Scientist: The starting design is a 73-residue minibinder against competence protein ComGF from Lactobacillales.

Target: MQQQLQRTKEKEWEVFLIQLEYELKDDYFVKVADNTLYLKSERGEEVLIQPYQTMVRKRKNGGHQPMLTDVASFTLRKEKEQIQLEVVFLNGYKRWGQWEIQTA

Starting design: MSKEEELKELLKDYPEDFNPNSGMSLALIEEMKEVASKYGLDDILEKIENAPNEEDPAEAYFKAFIELVDALQ

Structure prediction before any mutation:
């Protein structure tokens, strides 16, 4: 049971990485503030990747697209030309990553 | 189409906004149902079909999507 829940969160993480990579490639970086990644689409639309309740979600045009669920904490910071993040799920499972950002 | 190819197609379409009023989001939901049905994943199919009745339908669809991805491996 705990191994199945951890396996499910590992899968969420793998899918999240794929989706985050797409967003970072397709959108322009704006800033990191309040553990939220601010991006802008080619059409000038604001895109947020943000903590919301117990999840991480993408918000574009007032949308609500979960990217990770059962999240205890989502910590995001910018160091030079990188963003760095850590996710802790409610079951204590932790994941960390870093990505290079492309500024306009 | 193989399970691996089904998985790649699902992951390719997932980056789109998950908006029930968008044809793109509705298309992904229908694709999820088709794949779940094709592989006899009846419990996942039921979760997809019941998602609109949940407190947060987008979260319910997402969890069902993750279960579907996991089942296709």
């Amino acid at each position: 049971m705990q191994q199945q829940l951890q396996r499910t969160k590992e899968k969420e993480w793998e899918v999240f990485l794929i989706q985050l990579e797409y967003e970072l490639k397709d959108d322009y970086f704006v800033k990191v503030a309040d553990n939220t990644l601010y991006l802008k689409s080619e059409r000038g639309e604001e895109v947020l990747i943000q903590p919301y309740q117990t999840m991480v979600r993408k918000r574009k045009n007032g949308g609500h697209q979960p990217m990770l669920t059962d999240v205890a904490s989502f910590t995001l910071r910018k160091e030079k030309e990188q963003i760095q993040l850590e996710v802790v799920f409610l079951n204590g499972y932790k994941r960390w990553g870093q990505w290079e950002i492309q500024t306009a | 189409m193989s399970k691996e190819e089904e998985l790649k197609e699902l992951l390719k379409d997932y980056p789109e906004d998950f908006n029930p009023n968008s044809g793109m989001s509705l298309a992904l939901i229908e694709e999820m149902k088709e794949v779940a049905s094709k592989y006899g994943l009846d419990d996942i199919l039921e979760k997809i079909e019941n998602a609109p009745n949940e407190e947060d339908p987008a979260e319910a669809y997402f969890k069902a999507f993750i279960e579907l991805v996991d089942a296709l491996q």

How does it sit?

Colleague: Mainly through its first and fourth helices. In the first, Leu11, Tyr14 and Pro15 meet a target helix at Val15, Ile18, Gln19 and Tyr22. In the fourth, Phe62 lies against target Glu12 and the strand from Pro66 to Thr69, while Ile66 covers target Lys11, Glu12 and Val15. All structures and binding changes here are computed, not measured.

Scientist: Would the p.Leu11Lys + p.Ala58Gln mutant hurt the binder's grip?

Colleague: Yes, predicted binding weakens sharply. Lys11 trades leucine's contact with target Val15 and Ile18 for a salt bridge to target Glu14, perhaps poor compensation for lost hydrophobic packing. Gln58 keeps alanine's contact with target Pro66 and adds His64.

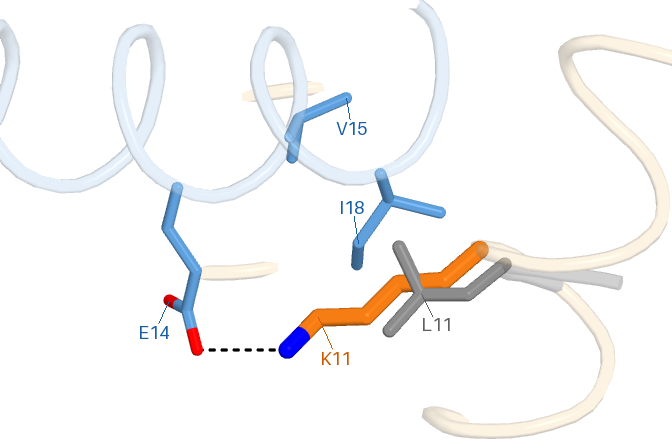
Binder p.Leu11Lys near target Glu14, Val15 and Ile18, with the old side chain gray, the new orange and target residues blue. The close-ups each come from a single predicted structure, whose polar contacts are dashed; only those that persist from model to model count as bonds in the text.

Scientist: Any benefit from p.Glu16Arg + p.Phe62Ile?

Colleague: None, it's a large predicted liability. Glu16 hardly reached the target, whereas Arg16 meets its Tyr22, Asp26 and Lys58. But Ile62 keeps only target Pro66 from the ring's broad footprint, which may outweigh those gains.

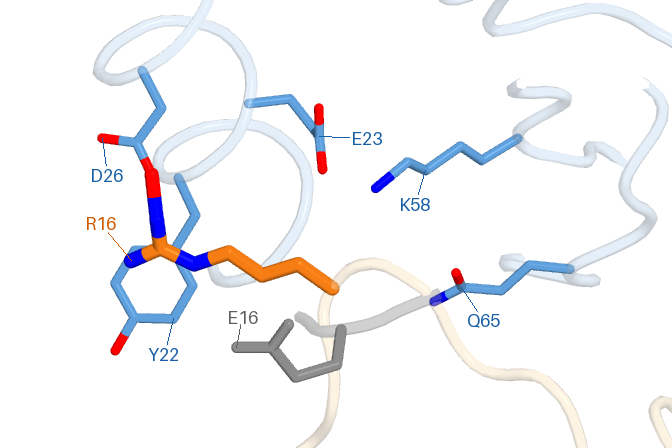
Binder p.Glu16Arg with target Tyr22, Asp26 and Lys58.

Scientist: Is p.Ala58Met + p.Ile66Leu an improvement or a regression?

Colleague: A severe predicted regression. Ala58 sat against target Pro66 and Ile66 against the target helix. Extra bulk or different branching might fit badly, but the mutant has no reliable placement to inspect.

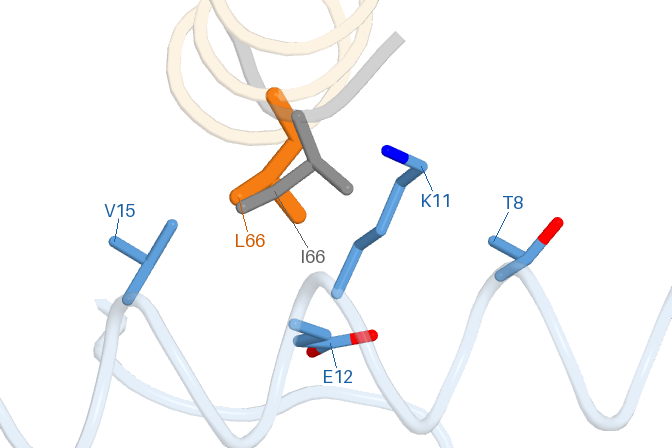
Binder p.Ile66Leu with target Lys11, Glu12 and Val15.

Scientist: Explain what p.Leu11Met + p.Asp70Ser does.

Colleague: It leaves predicted binding about unchanged. Methionine, also hydrophobic, preserves leucine's packing on target Val15 and Ile18. Ser70 gives up the salt bridge to target Arg7, suggesting that bridge is dispensable here. The working design stays.

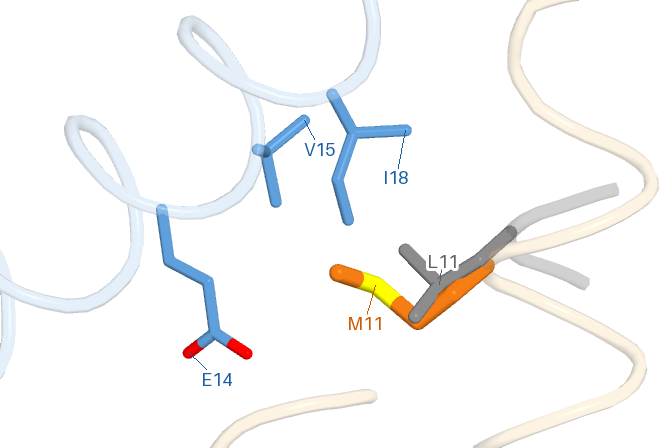
Binder p.Leu11Met with target Val15 and Ile18.

Scientist: What's the net effect of p.Asp17Glu + p.Phe62Gly?

Colleague: A heavy predicted loss, with no trustworthy pose. Asp17 formed a salt bridge with target Lys58, and glutamate retains that charge. Glycine removes the entire ring at binder position 62, making it the likelier cause.

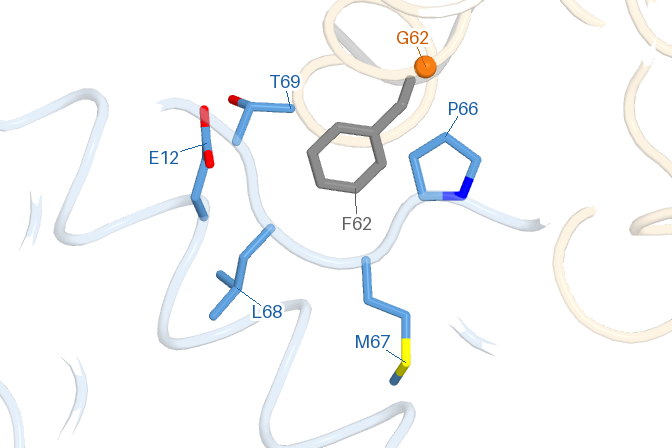
Binder p.Phe62Gly with target Glu12 and Pro66 through Thr69.

Scientist: Would p.Lys63Arg + p.Asp70Glu weaken the grip?

Colleague: No, it's predicted to improve it, and this becomes the working design. Arg63 keeps lysine's contact with target Thr69 and salt bridge to target Asp70, though it nears the like-charged target Lys9. The longer Glu70 swaps the bridge to target Arg7 for a hydrogen bond to target Thr8. These contacts don't clearly explain the gain.

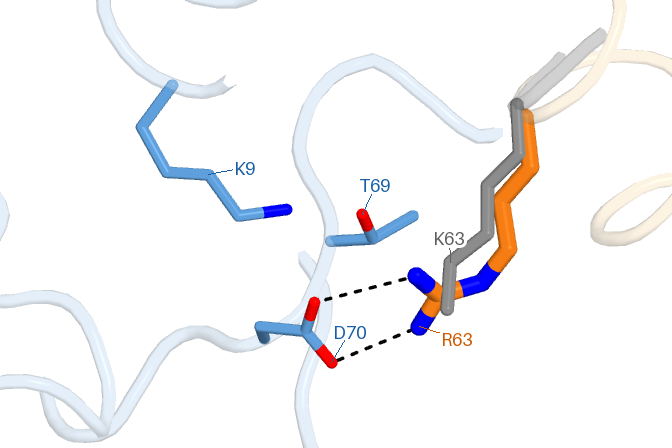
Binder p.Lys63Arg with target Lys9, Thr69 and Asp70.

Scientist: Does binding gain anything from p.Asp17Gly + p.Phe62His?

Colleague: No, it's expected to suffer. Binder position 17 only grazes the target either way. His62 hydrogen-bonds to target Glu12 and the strand's backbone but loses packing on target Leu68 and Thr69. Polar bonds may not replace that coverage.

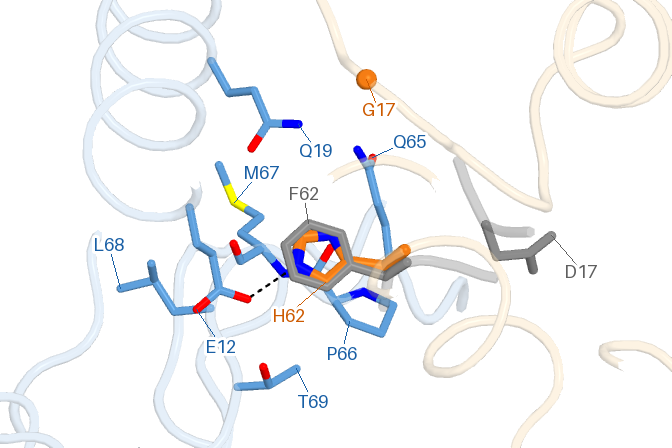
Binder p.Asp17Gly + p.Phe62His with target Glu12, Gln19 and Gln65 through Thr69.

Scientist: Is p.Asp56Thr + p.Phe62Tyr a step forward or back?

Colleague: A long step back in the predictions. Thr56 loses aspartate's hydrogen bond to target His64. Tyr62 keeps most of the ring's packing and hydrogen-bonds to target Glu12 and the Met67 backbone, but binder Arg63 loses its salt bridge. Either change could be responsible.

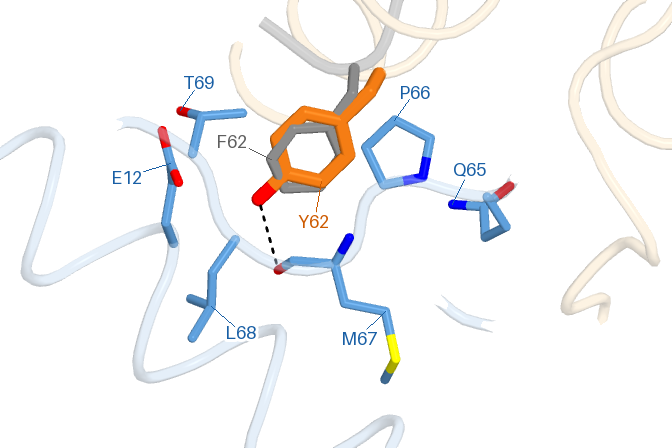
Binder p.Phe62Tyr with target Glu12, Pro66 and Met67.

Scientist: What does p.Leu11Glu + p.Phe62Gln do to binding?

Colleague: It greatly impairs predicted binding, leaving the placement uncertain. Two hydrophobic residues that met the target's helix and strand become polar together, which plausibly undermines both patches.

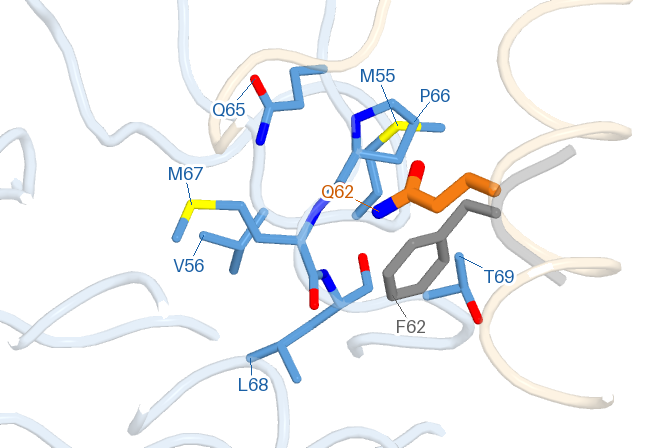
Binder p.Phe62Gln, overlaid on the earlier design's pose, with target Pro66 through Thr69.

Scientist: Where does p.Pro15Phe + p.Phe18Leu leave us overall?

Colleague: With a net predicted gain, and both changes carry forward. In the working design, Pro15 and Phe18 only skimmed the target. Now Phe15 spreads across target Val15, Ile18, Gln19 and Tyr22, and Leu18 meets target Lys60. Covering that largely hydrophobic helix face probably helps, though neither change is isolated.

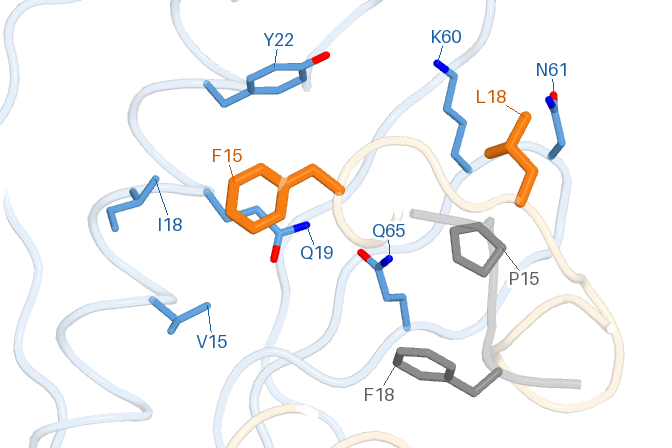
Binder p.Pro15Phe + p.Phe18Leu, with the old binder overlaid on the new pose, near target Val15, Ile18, Tyr22 and Lys60.

Scientist: Would p.Pro20Ala + p.Gln73Ser hurt?

Colleague: No, modelled binding improves, giving a new working design. Pro20 brushed a target loop, and Ala20 makes no lasting contact. Ser73 keeps glutamine's hydrogen bond to target Lys11. The pose shifts, bringing binder Tyr14 onto target Val15 and binder Leu18 to target Gln19 and Lys58, so the benefit may be indirect.

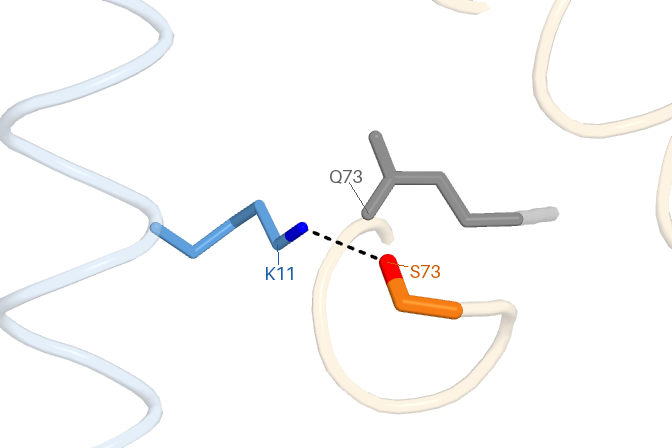
Binder p.Gln73Ser with target Lys11.

Scientist: Is there a benefit in p.Tyr14Trp + p.Glu70Met?

Colleague: No, it's a predicted liability. Trp14 loses tyrosine's contact with target Val15. Met70 still lies along target Arg7, Thr8 and Lys11, but cannot make the hydrogen bond to target Gln4 or salt bridge to Arg7 that Glu70 has in this pose.

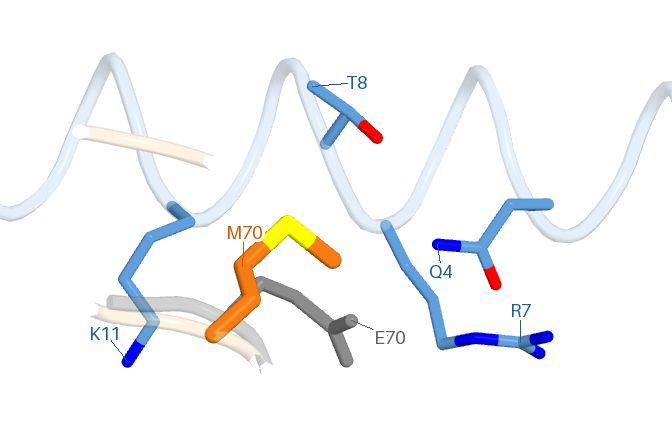
Binder p.Glu70Met with target Gln4, Arg7, Thr8 and Lys11.

Scientist: Improvement or regression for p.Met24Gln + p.Glu59Ile?

Colleague: A predicted regression. Ile59 keeps glutamate's contact with target Met55 and adds Pro66. But Gln24 loses the packing and backbone hydrogen bond that Met24 made with target Gln65, possibly loosening the binder's loop.

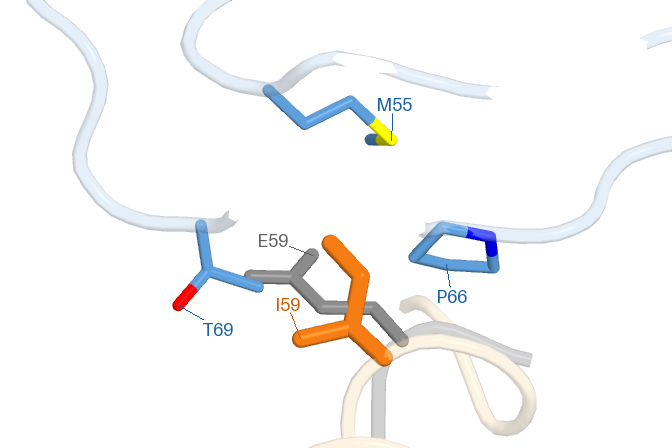
Binder p.Glu59Ile with target Met55 and Pro66.

Scientist: Explain the effect of p.Tyr14Lys + p.Arg63Leu.

Colleague: It badly impairs predicted binding. Lys14 leaves target Val15 to hydrogen-bond with target Gln19. Leu63 still touches target Thr69 but cannot pair with target Asp70. The pose also shifts and binder Leu18 loses several contacts, so the damage looks distributed.

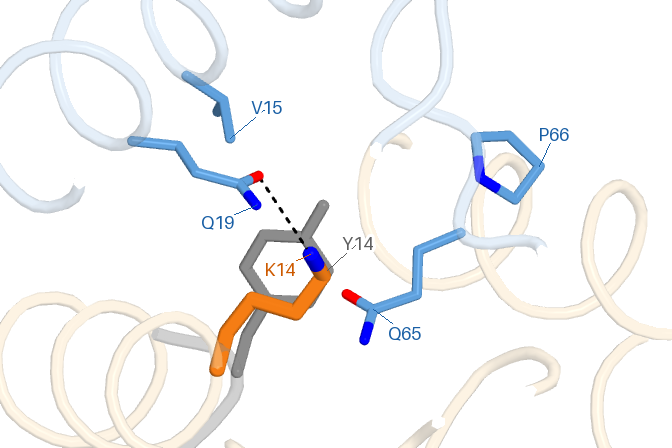
Binder p.Tyr14Lys with target Val15 and Gln19.

Scientist: What's the net result of p.Leu11Ile + p.Phe62Tyr?

Colleague: A predicted loss. Leu11 was by now marginal at target Val15, and Ile11 has no steady contact. Tyr62 keeps the ring's packing and again adds hydrogen bonds, while binder Ala58 slips off target Pro66. The hydroxyl may disturb the fit, but the contacts don't settle it.

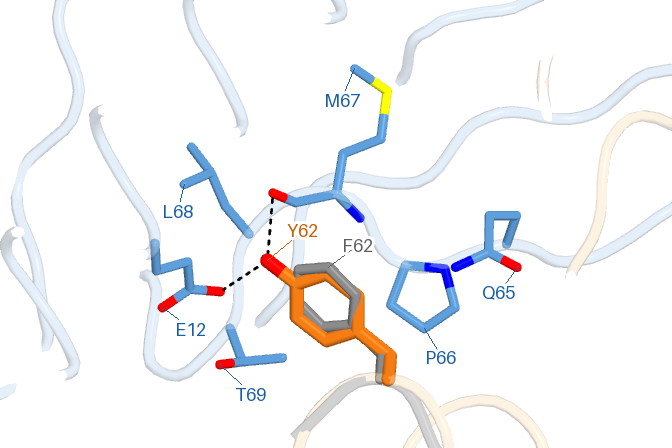
Binder p.Phe62Tyr with target Glu12, Pro66, Met67 and Thr69.

Scientist: Would p.Asp56Pro + p.Val69Glu cost any grip?

Colleague: Yes, a great deal in the predictions. Pro56 still touches target His64 but loses the hydrogen bond. Glu69 retains valine's contact with target Lys11 while bringing negative charge near target Glu14, where repulsion is plausible.

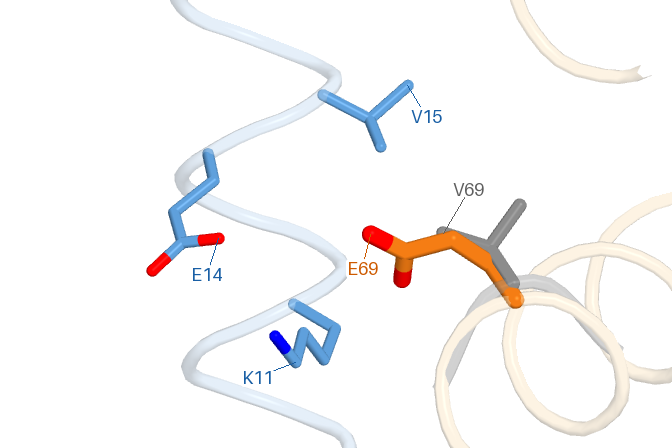
Binder p.Val69Glu with target Lys11, Glu14 and Val15.

Scientist: Which design comes out best?

Colleague: The one carrying p.Pro15Phe + p.Phe18Leu + p.Pro20Ala + p.Lys63Arg + p.Asp70Glu + p.Gln73Ser. It's predicted to bind far better than the start, with a confidently modelled interface.

Final design: MSKEEELKELLKDYFEDLNANSGMSLALIEEMKEVASKYGLDDILEKIENAPNEEDPAEAYFRAFIELVEALS

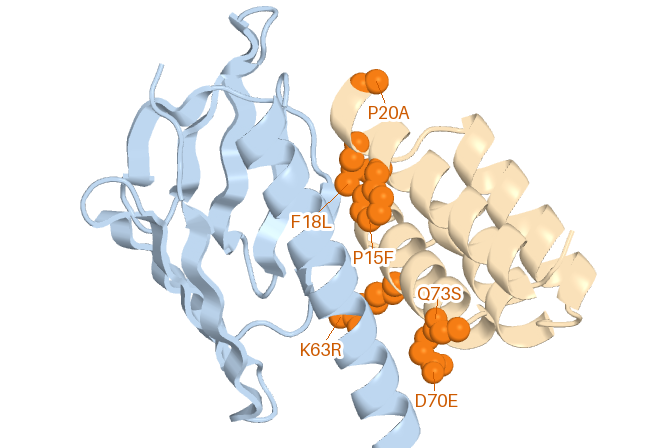
The final complex, with target pale blue, binder pale orange and side chains differing from the start as orange spheres.

Scientist: So what does this target want from a binder?

Colleague: The predictions favor hydrophobic coverage of two patches: binder Phe62 on the target strand around Pro66 and Met67, and binder Phe15, flanked by Tyr14 and Leu18, on the target helix from Val15 to Tyr22. Binder Ile66, a small Ala58 and Met24 add packing. Around these, they favor binder Asp56 hydrogen-bonding to target His64, Arg63 pairing with target Asp70, Glu70 reaching target Gln4 and Arg7, and Ser73 bonding to target Lys11.

They disfavor charge at binder position 11, an acid at binder position 69, and trading ring packing for polar bonds. Every mutant replacing Phe62 fares worse, even with tyrosine. Since changes always come in pairs, though, each position's role remains an inference.